# Designing a minibinder for RimM

The target is the bacterial ribosome maturation factor RimM.

Target sequence: MRCIPVGKVVAEHGLKGEVRFKYYNEVSEEFLKYTSLYAERDGRRTELRPAGIRFQKGFFYIKFEGLDRPEMVSFLMNQELCVREEDLPLPDSDEYYDYQLIGLDVINLRGEKIGKVEQILHTGANDVMVVTGIREIFVPMVDGYVSKIDLGSSCIMVDEDALLV

Starting binder sequence: MSEESSPTRRTKFRSAVLDDLSQFRLALAGYESEDLSPEIREKFLAMALAYVRKMAEKEGLDFDDVLARVLRELQ

Folding the sequences together gives this model.
Amino acid sequence: MRCIPVGKVVAEHGLKGEVRFKYYNEVSEEFLKYTSLYAERDGRRTELRPAGIRFQKGFFYIKFEGLDRPEMVSFLMNQELCVREEDLPLPDSDEYYDYQLIGLDVINLRGEKIGKVEQILHTGANDVMVVTGIREIFVPMVDGYVSKIDLGSSCIMVDEDALLV
Amino acid sequence: MSEESSPTRRTKFRSAVLDDLSQFRLALAGYESEDLSPEIREKFLAMALAYVRKMAEKEGLDFDDVLARVLRELQ
Repeated sequence: MRCIPVGKVVAEHGLKGEVRFKYYNEVSEEFLKYTSLYAERDGRRTELRPAGIRFQKGFFYIKFEGLDRPEMVSFLMNQELCVREEDLPLPDSDEYYDYQLIGLDVINLRGEKIGKVEQILHTGANDVMVVTGIREIFVPMVDGYVSKIDLGSSCIMVDEDALLV
Repeated sequence: MSEESSPTRRTKFRSAVLDDLSQFRLALAGYESEDLSPEIREKFLAMALAYVRKMAEKEGLDFDDVLARVLRELQ
């Protein structure tokens, strides 16, 4: 079971065991739907079940079941909380999570490896994949440049000859 | 707030026209993205100018005339 970080506990809040949590994703409605969150520490995974969640001024305030006092949540300070990969919302057919793409092998139409996905750049227009290998290549995430994304084979096929640089 | 490195941020795959003007526009948008580092933005600018040069060579036109045309077409 793969656990994907979704945010970080930044403070204790109040007297009843609430924590202040910074969600990494800009889409806050998705966060409200998780019924379990996890903290991983020293190779152990602790399940945390939200009993109440509210959003205020860019932070979530979470009360967890069974954690009713500040000292009970102190172990969460500065901890990332994660969700199981299978609990992530299914992206639309034309969407991928960045974590799914980063690290994949990138091959050209001739089957030659040209690098790995190093990062995704989120611009005001199309997202752009940064591929690093012998050289650095910026690949717009459009079907003319990206021919196939095959998560099962951990590879992305691009039309290298269509890229100007 | 550091949101550009979130593992659960979504990448959208799009259908787009791949002609040189569209590629210029895409690169220029990267240059204009204030959330990106100056180093990355300069790479996008270099790409945008390379597409202008490609169009100028293909059409047999002067670089500055093509640049002025494509900038005018953004308005």

All structures and binding effects here are computed predictions, not measurements.

## The binder's strand and its flanking loops

Our first substitution, R10N on the binder's strand, is predicted to weaken binding. Arginine forms salt bridges with target E30 and E95 and a hydrogen bond with Y97. The shorter, neutral asparagine gives these up, and its new hydrogen bond to target N25 apparently cannot compensate. We keep R10.

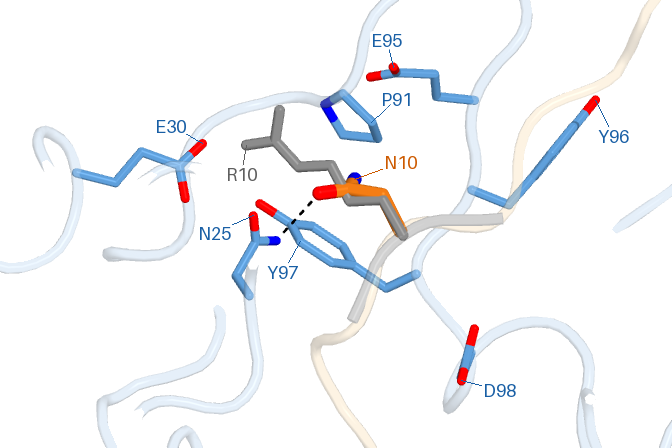
R10N near target N25, E30, E95 and Y97, with the old side chain gray, the new one orange and target residues blue. Dashes in these pictures mark polar contacts in a single prediction; the text follows the consensus of the predictions, so the two can differ.

F13L, just past the strand, is predicted to strengthen binding. Leucine preserves the backbone hydrogen bond to target D94 and the contacts with M141, V142 and V146, losing the one with D143. A smaller aliphatic group may fit this hydrophobic patch more comfortably, though binder T11 also rearranges its contacts. This variant becomes the best design so far.

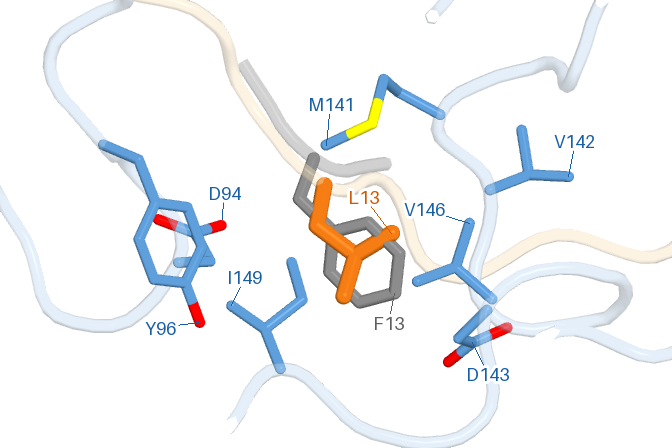
F13L beside target D94, M141, V142 and V146.

Back on the strand, R10Y leaves predicted binding about the same. Tyrosine replaces the salt bridge to target E30 with a hydrogen bond, still bonds to Y97, and adds contacts with N25, V27 and P91. Set beside asparagine, this suggests that reaching E30 and bonding to Y97 matter more than charge. R10 stays.

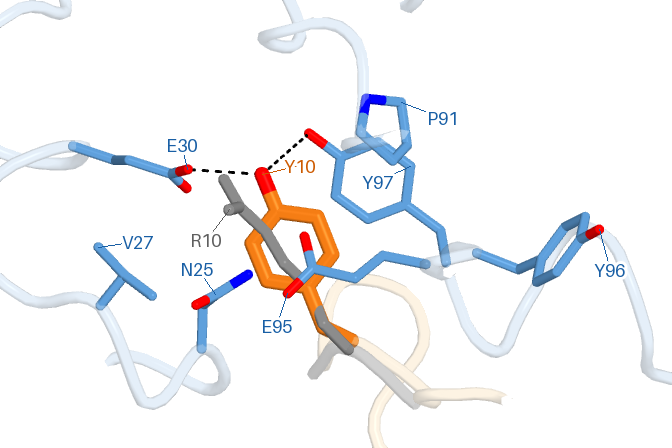
R10Y among target N25, V27, E30, P91 and Y97.

S15G, in the following loop, makes no real difference to predicted binding. Serine's hydrogen bond to target D143 disappears and glycine only grazes that residue, so the bond seems dispensable. We keep serine.

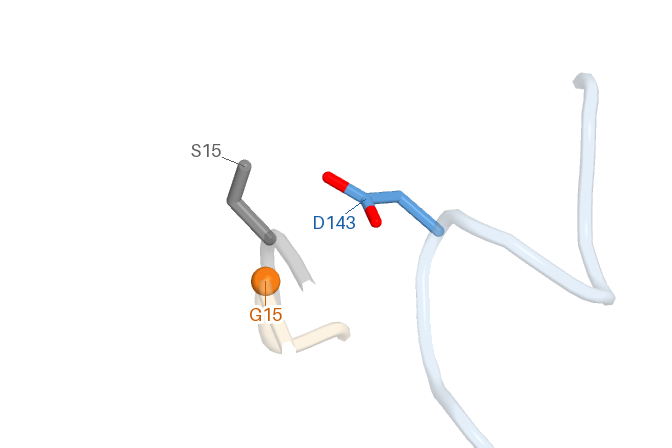
S15G next to target D143.

Ahead of the strand, T8Y is also predicted to be neutral. Threonine touches target I4, L88 and Y97 and hydrogen-bonds to N25, whereas tyrosine lies against Y24 and N25. One set of contacts may simply offset the other, and T8 remains.

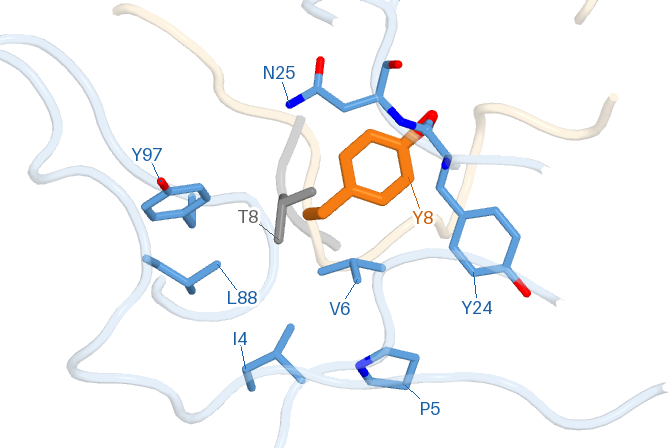
T8Y with target I4, Y24, N25, L88 and Y97.

## The first helix and the loops before it

In the binder's first helix, L26E is predicted to weaken binding. Leucine rests against target N126 and P140; glutamate meets A125 instead and sits near the binder's own negatively charged E3. Binder A16, L18 and Q23 also lose interactions, so a charge here seems to unsettle the whole neighborhood. We discard it.

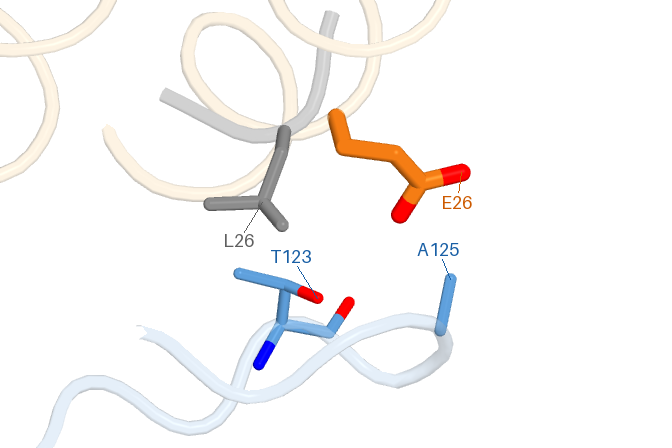
L26E near target T123 and A125, with the old binder superimposed on the new pose.

With T8V, in the opening loop, predicted binding hardly moves. Valine resembles threonine in shape but has no hydroxyl. It stays against target Y97, trades I4 and L88 for V6, and bonds to N25 through the backbone. The hydroxyl looks optional, but we carry T8 forward.

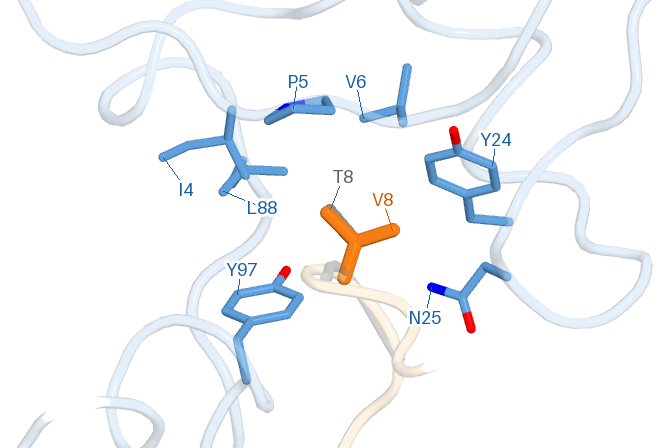
T8V alongside target V6, N25 and Y97.

Q23D, on the first helix, is predicted to weaken binding. Glutamine and aspartate each touch and hydrogen-bond to target Y145, so the local contacts do not explain it. The added charge or shorter reach may be costly, and binder S33 does lose its hydrogen bond to the backbone of target T123. Glutamine stays.

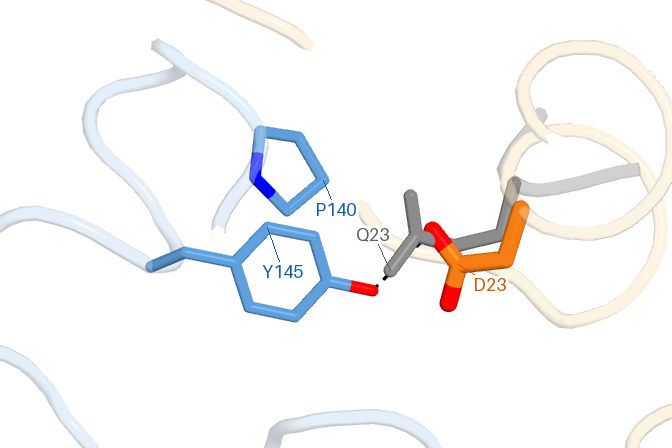
Q23D beside target P140 and Y145.

Returning to the opening loop, we find that T8L has little predicted effect. Leucine contacts target V6, N25 and L88, giving up I4, Y97 and the hydrogen bond to N25. This surface appears to accommodate several shapes, and the best design so far keeps threonine.

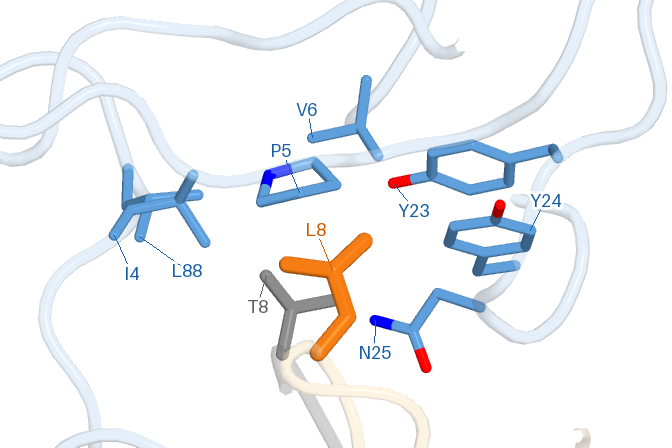
T8L among target V6, N25 and L88.

L18K, in the loop leading to the first helix, is predicted to bind about as well as the best design so far. Leucine touches target V142 and Y145. Lysine keeps Y145, reaches G144 and A162, and forms a salt bridge with D159. The cost of stripping water from these charges may cancel the gain, and we retain leucine.

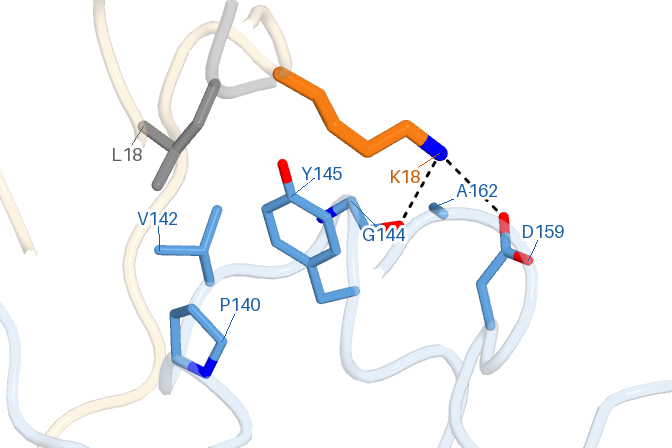
L18K with target G144, Y145, D159 and A162.

For L13E, just after the strand, the prediction is weaker binding. The backbone still bonds to target D94, and contacts with V142 and V146 survive, but the one with M141 goes. A carboxylate is probably a poor match for this nonpolar patch, so L13 stays.

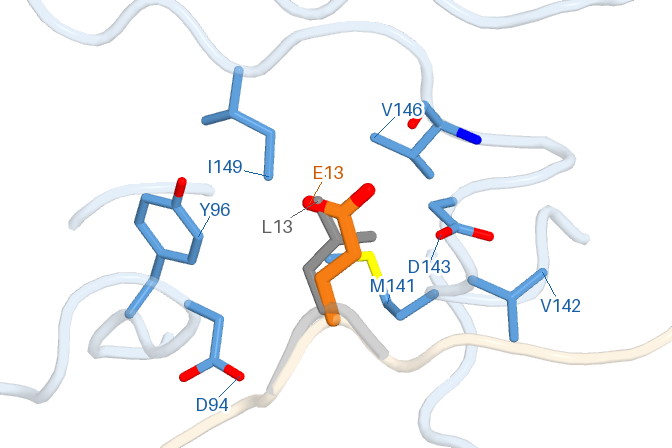
L13E facing target M141, V142 and V146.

Near the binder's N terminus, S6Y leaves predicted binding essentially unchanged. Serine touches target Y24 and hydrogen-bonds to N25; tyrosine leans on both and bonds to the Y24 backbone. Binder P7 and T8 meanwhile lose touch with target I4, which may offset the ring's contribution. We keep S6.

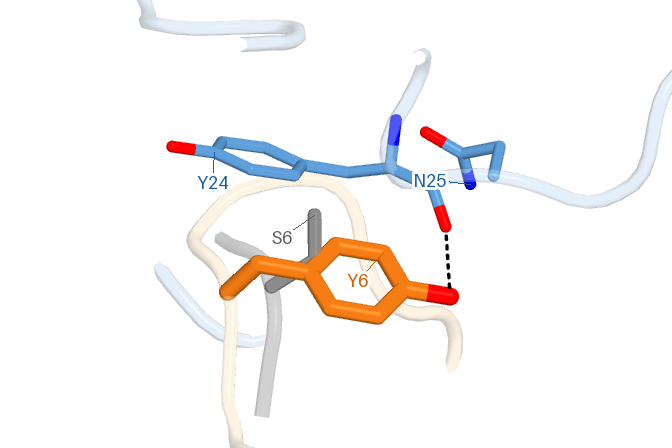
S6Y next to target Y24 and N25.

S15R, in the loop after the strand, is predicted neither to strengthen nor to weaken binding. The hydrogen bond to target D143 becomes a salt bridge. Since glycine, serine and arginine all fare alike, this side chain probably contributes little, and serine remains.

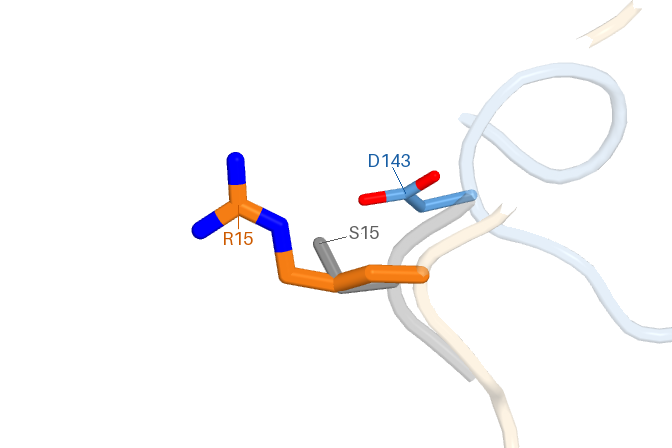
S15R beside target D143.

E4T, close to the start of the binder, brings no appreciable change in predicted binding. Neither residue holds a lasting contact with the target, which fits that result. We leave E4 in place.

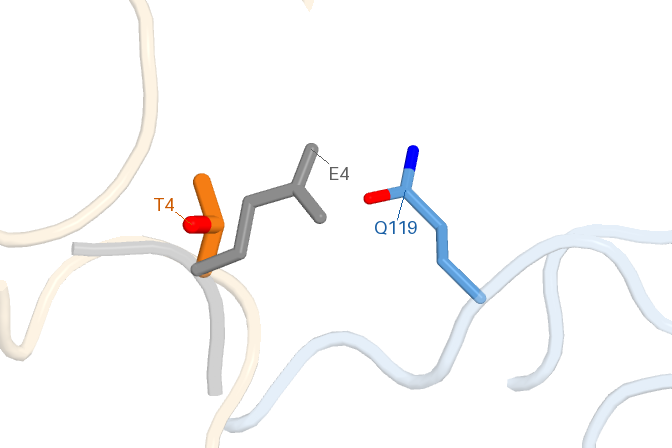
E4T shown with target Q119.

Predicted binding also holds steady with P7G in the opening loop. Glycine loses the proline's contacts with target I4 and P5, but keeps the backbone hydrogen bond to Y99 and adds another to D98. Backbone pairing may make up for the missing ring. Proline is retained.

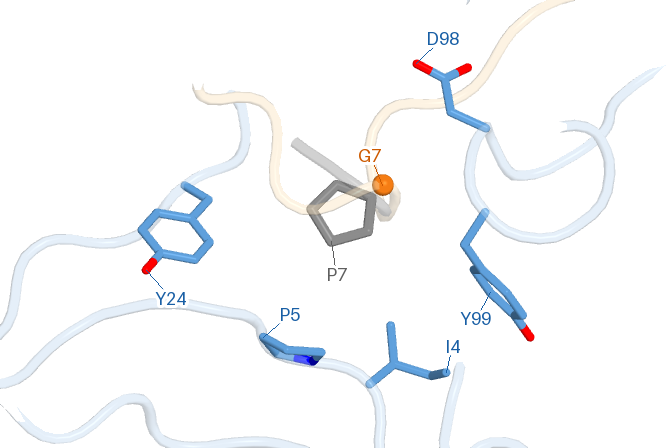
P7G near target I4, P5, D98 and Y99.

On the other side of the strand, L13I is predicted to match the best design so far. Isoleucine preserves leucine's contacts and also reaches target D143 and I149. Either aliphatic shape seems to satisfy this patch, and the extra contacts bring no evident benefit. We continue with leucine.

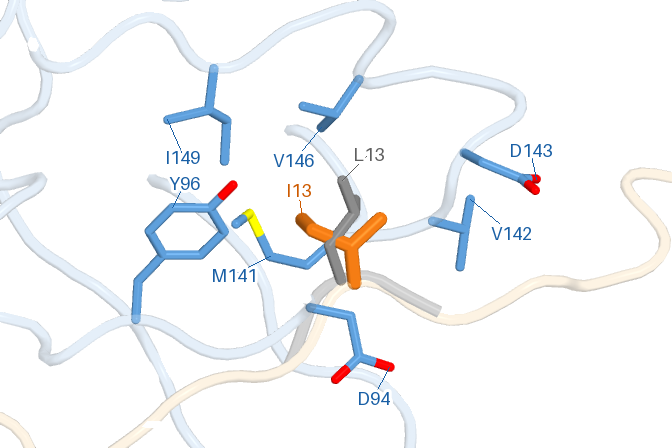
L13I among target M141, V142, D143, V146 and I149.

L26I, on the first helix, is predicted to strengthen binding. Isoleucine meets target N126 and P140 just as leucine does, so its partners alone do not explain the gain. Branching closer to the backbone may seat the helix better; elsewhere, binder L18 gains contact with target G144, and binder P7 a backbone hydrogen bond to target D98. The best design so far now carries F13L and L26I.

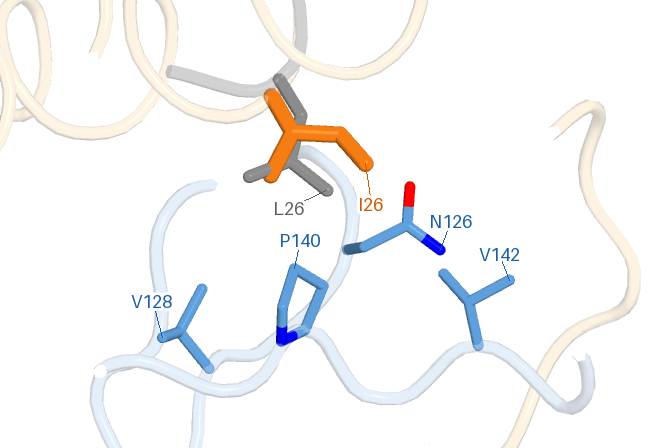
L26I with target N126, V128, P140 and V142.

## The second helix and the loop leading into it

L36N, between the binder's helices, is predicted to weaken binding. Leucine only brushes target L121, H122 and T123, and asparagine is similarly peripheral, so direct contacts offer little explanation. Perhaps the nonpolar side chain helps position this loop. We keep L36.

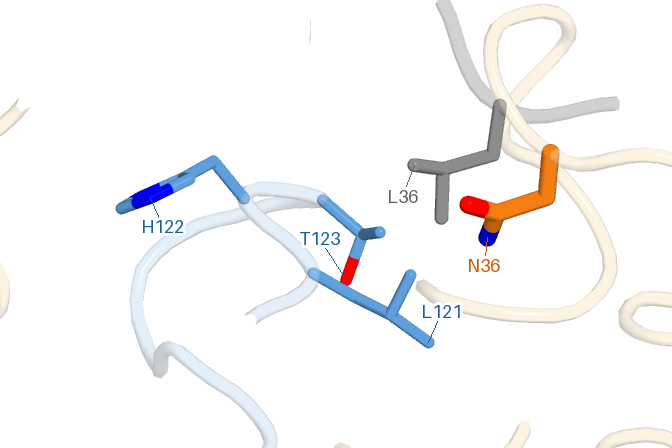
L36N near target L121, H122 and T123.

In the second helix, M47L is predicted to strengthen binding. Both side chains sit against target F138, and the only contact change is the loss of binder S15's hydrogen bond to target D143, which does not account for a gain. Leucine is less flexible than methionine and may settle against the aromatic ring at lower cost. We carry this substitution forward.

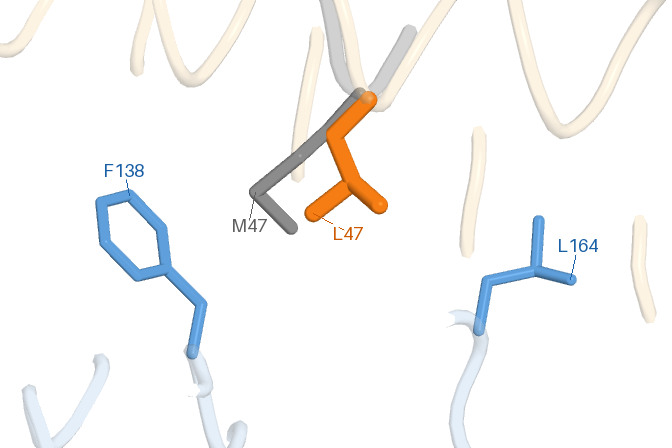
M47L beside target F138 and L164.

## The whole interface

The best design overall combines F13L, L26I and M47L, and it is predicted to bind far better than the starting design.

Final binder sequence: MSEESSPTRRTKLRSAVLDDLSQFRIALAGYESEDLSPEIREKFLALALAYVRKMAEKEGLDFDDVLARVLRELQ

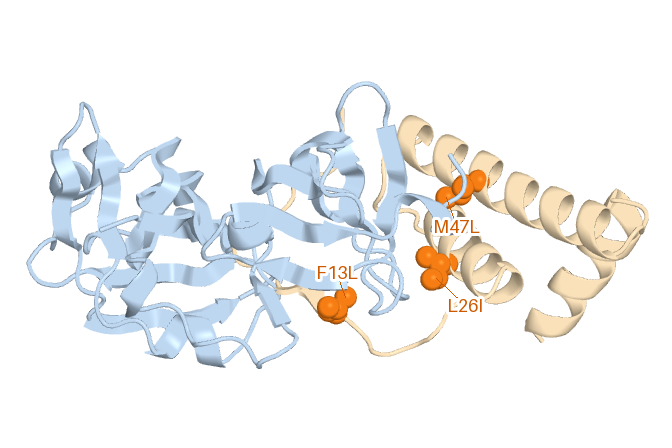
The final complex, with the target pale blue, the binder pale orange and the side chains changed by F13L, L26I and M47L as orange spheres.

So what does RimM want from a binder? The predictions favor an extended segment whose backbone, at binder P7, R9, T11 and L13, pairs with target Y99, D98, Y96 and D94, respectively. Within that segment, position 10 does best with a long side chain able to bond to target E30 and Y97, either arginine or tyrosine.

They also favor branched aliphatic side chains at the hydrophobic sites: leucine or isoleucine at binder position 13 against target M141, V142 and V146, isoleucine at 26 against target N126 and P140, and leucine at 47 against target F138. Binder F44 covers target L121, T123, V128 and F138 in the model, although no variant tests it. Glutamine is preferred to aspartate at binder position 23, and leucine to asparagine at 36.

The predictions argue against acidic residues at binder positions 13, 23 and 26, and against shortening position 10 to asparagine. Positions 4, 6, 7, 8, 15 and 18 tolerate the substitutions tried, but neither added bulk nor a new salt bridge helps there. The predicted gains come from refining the shape of nonpolar side chains already at the interface.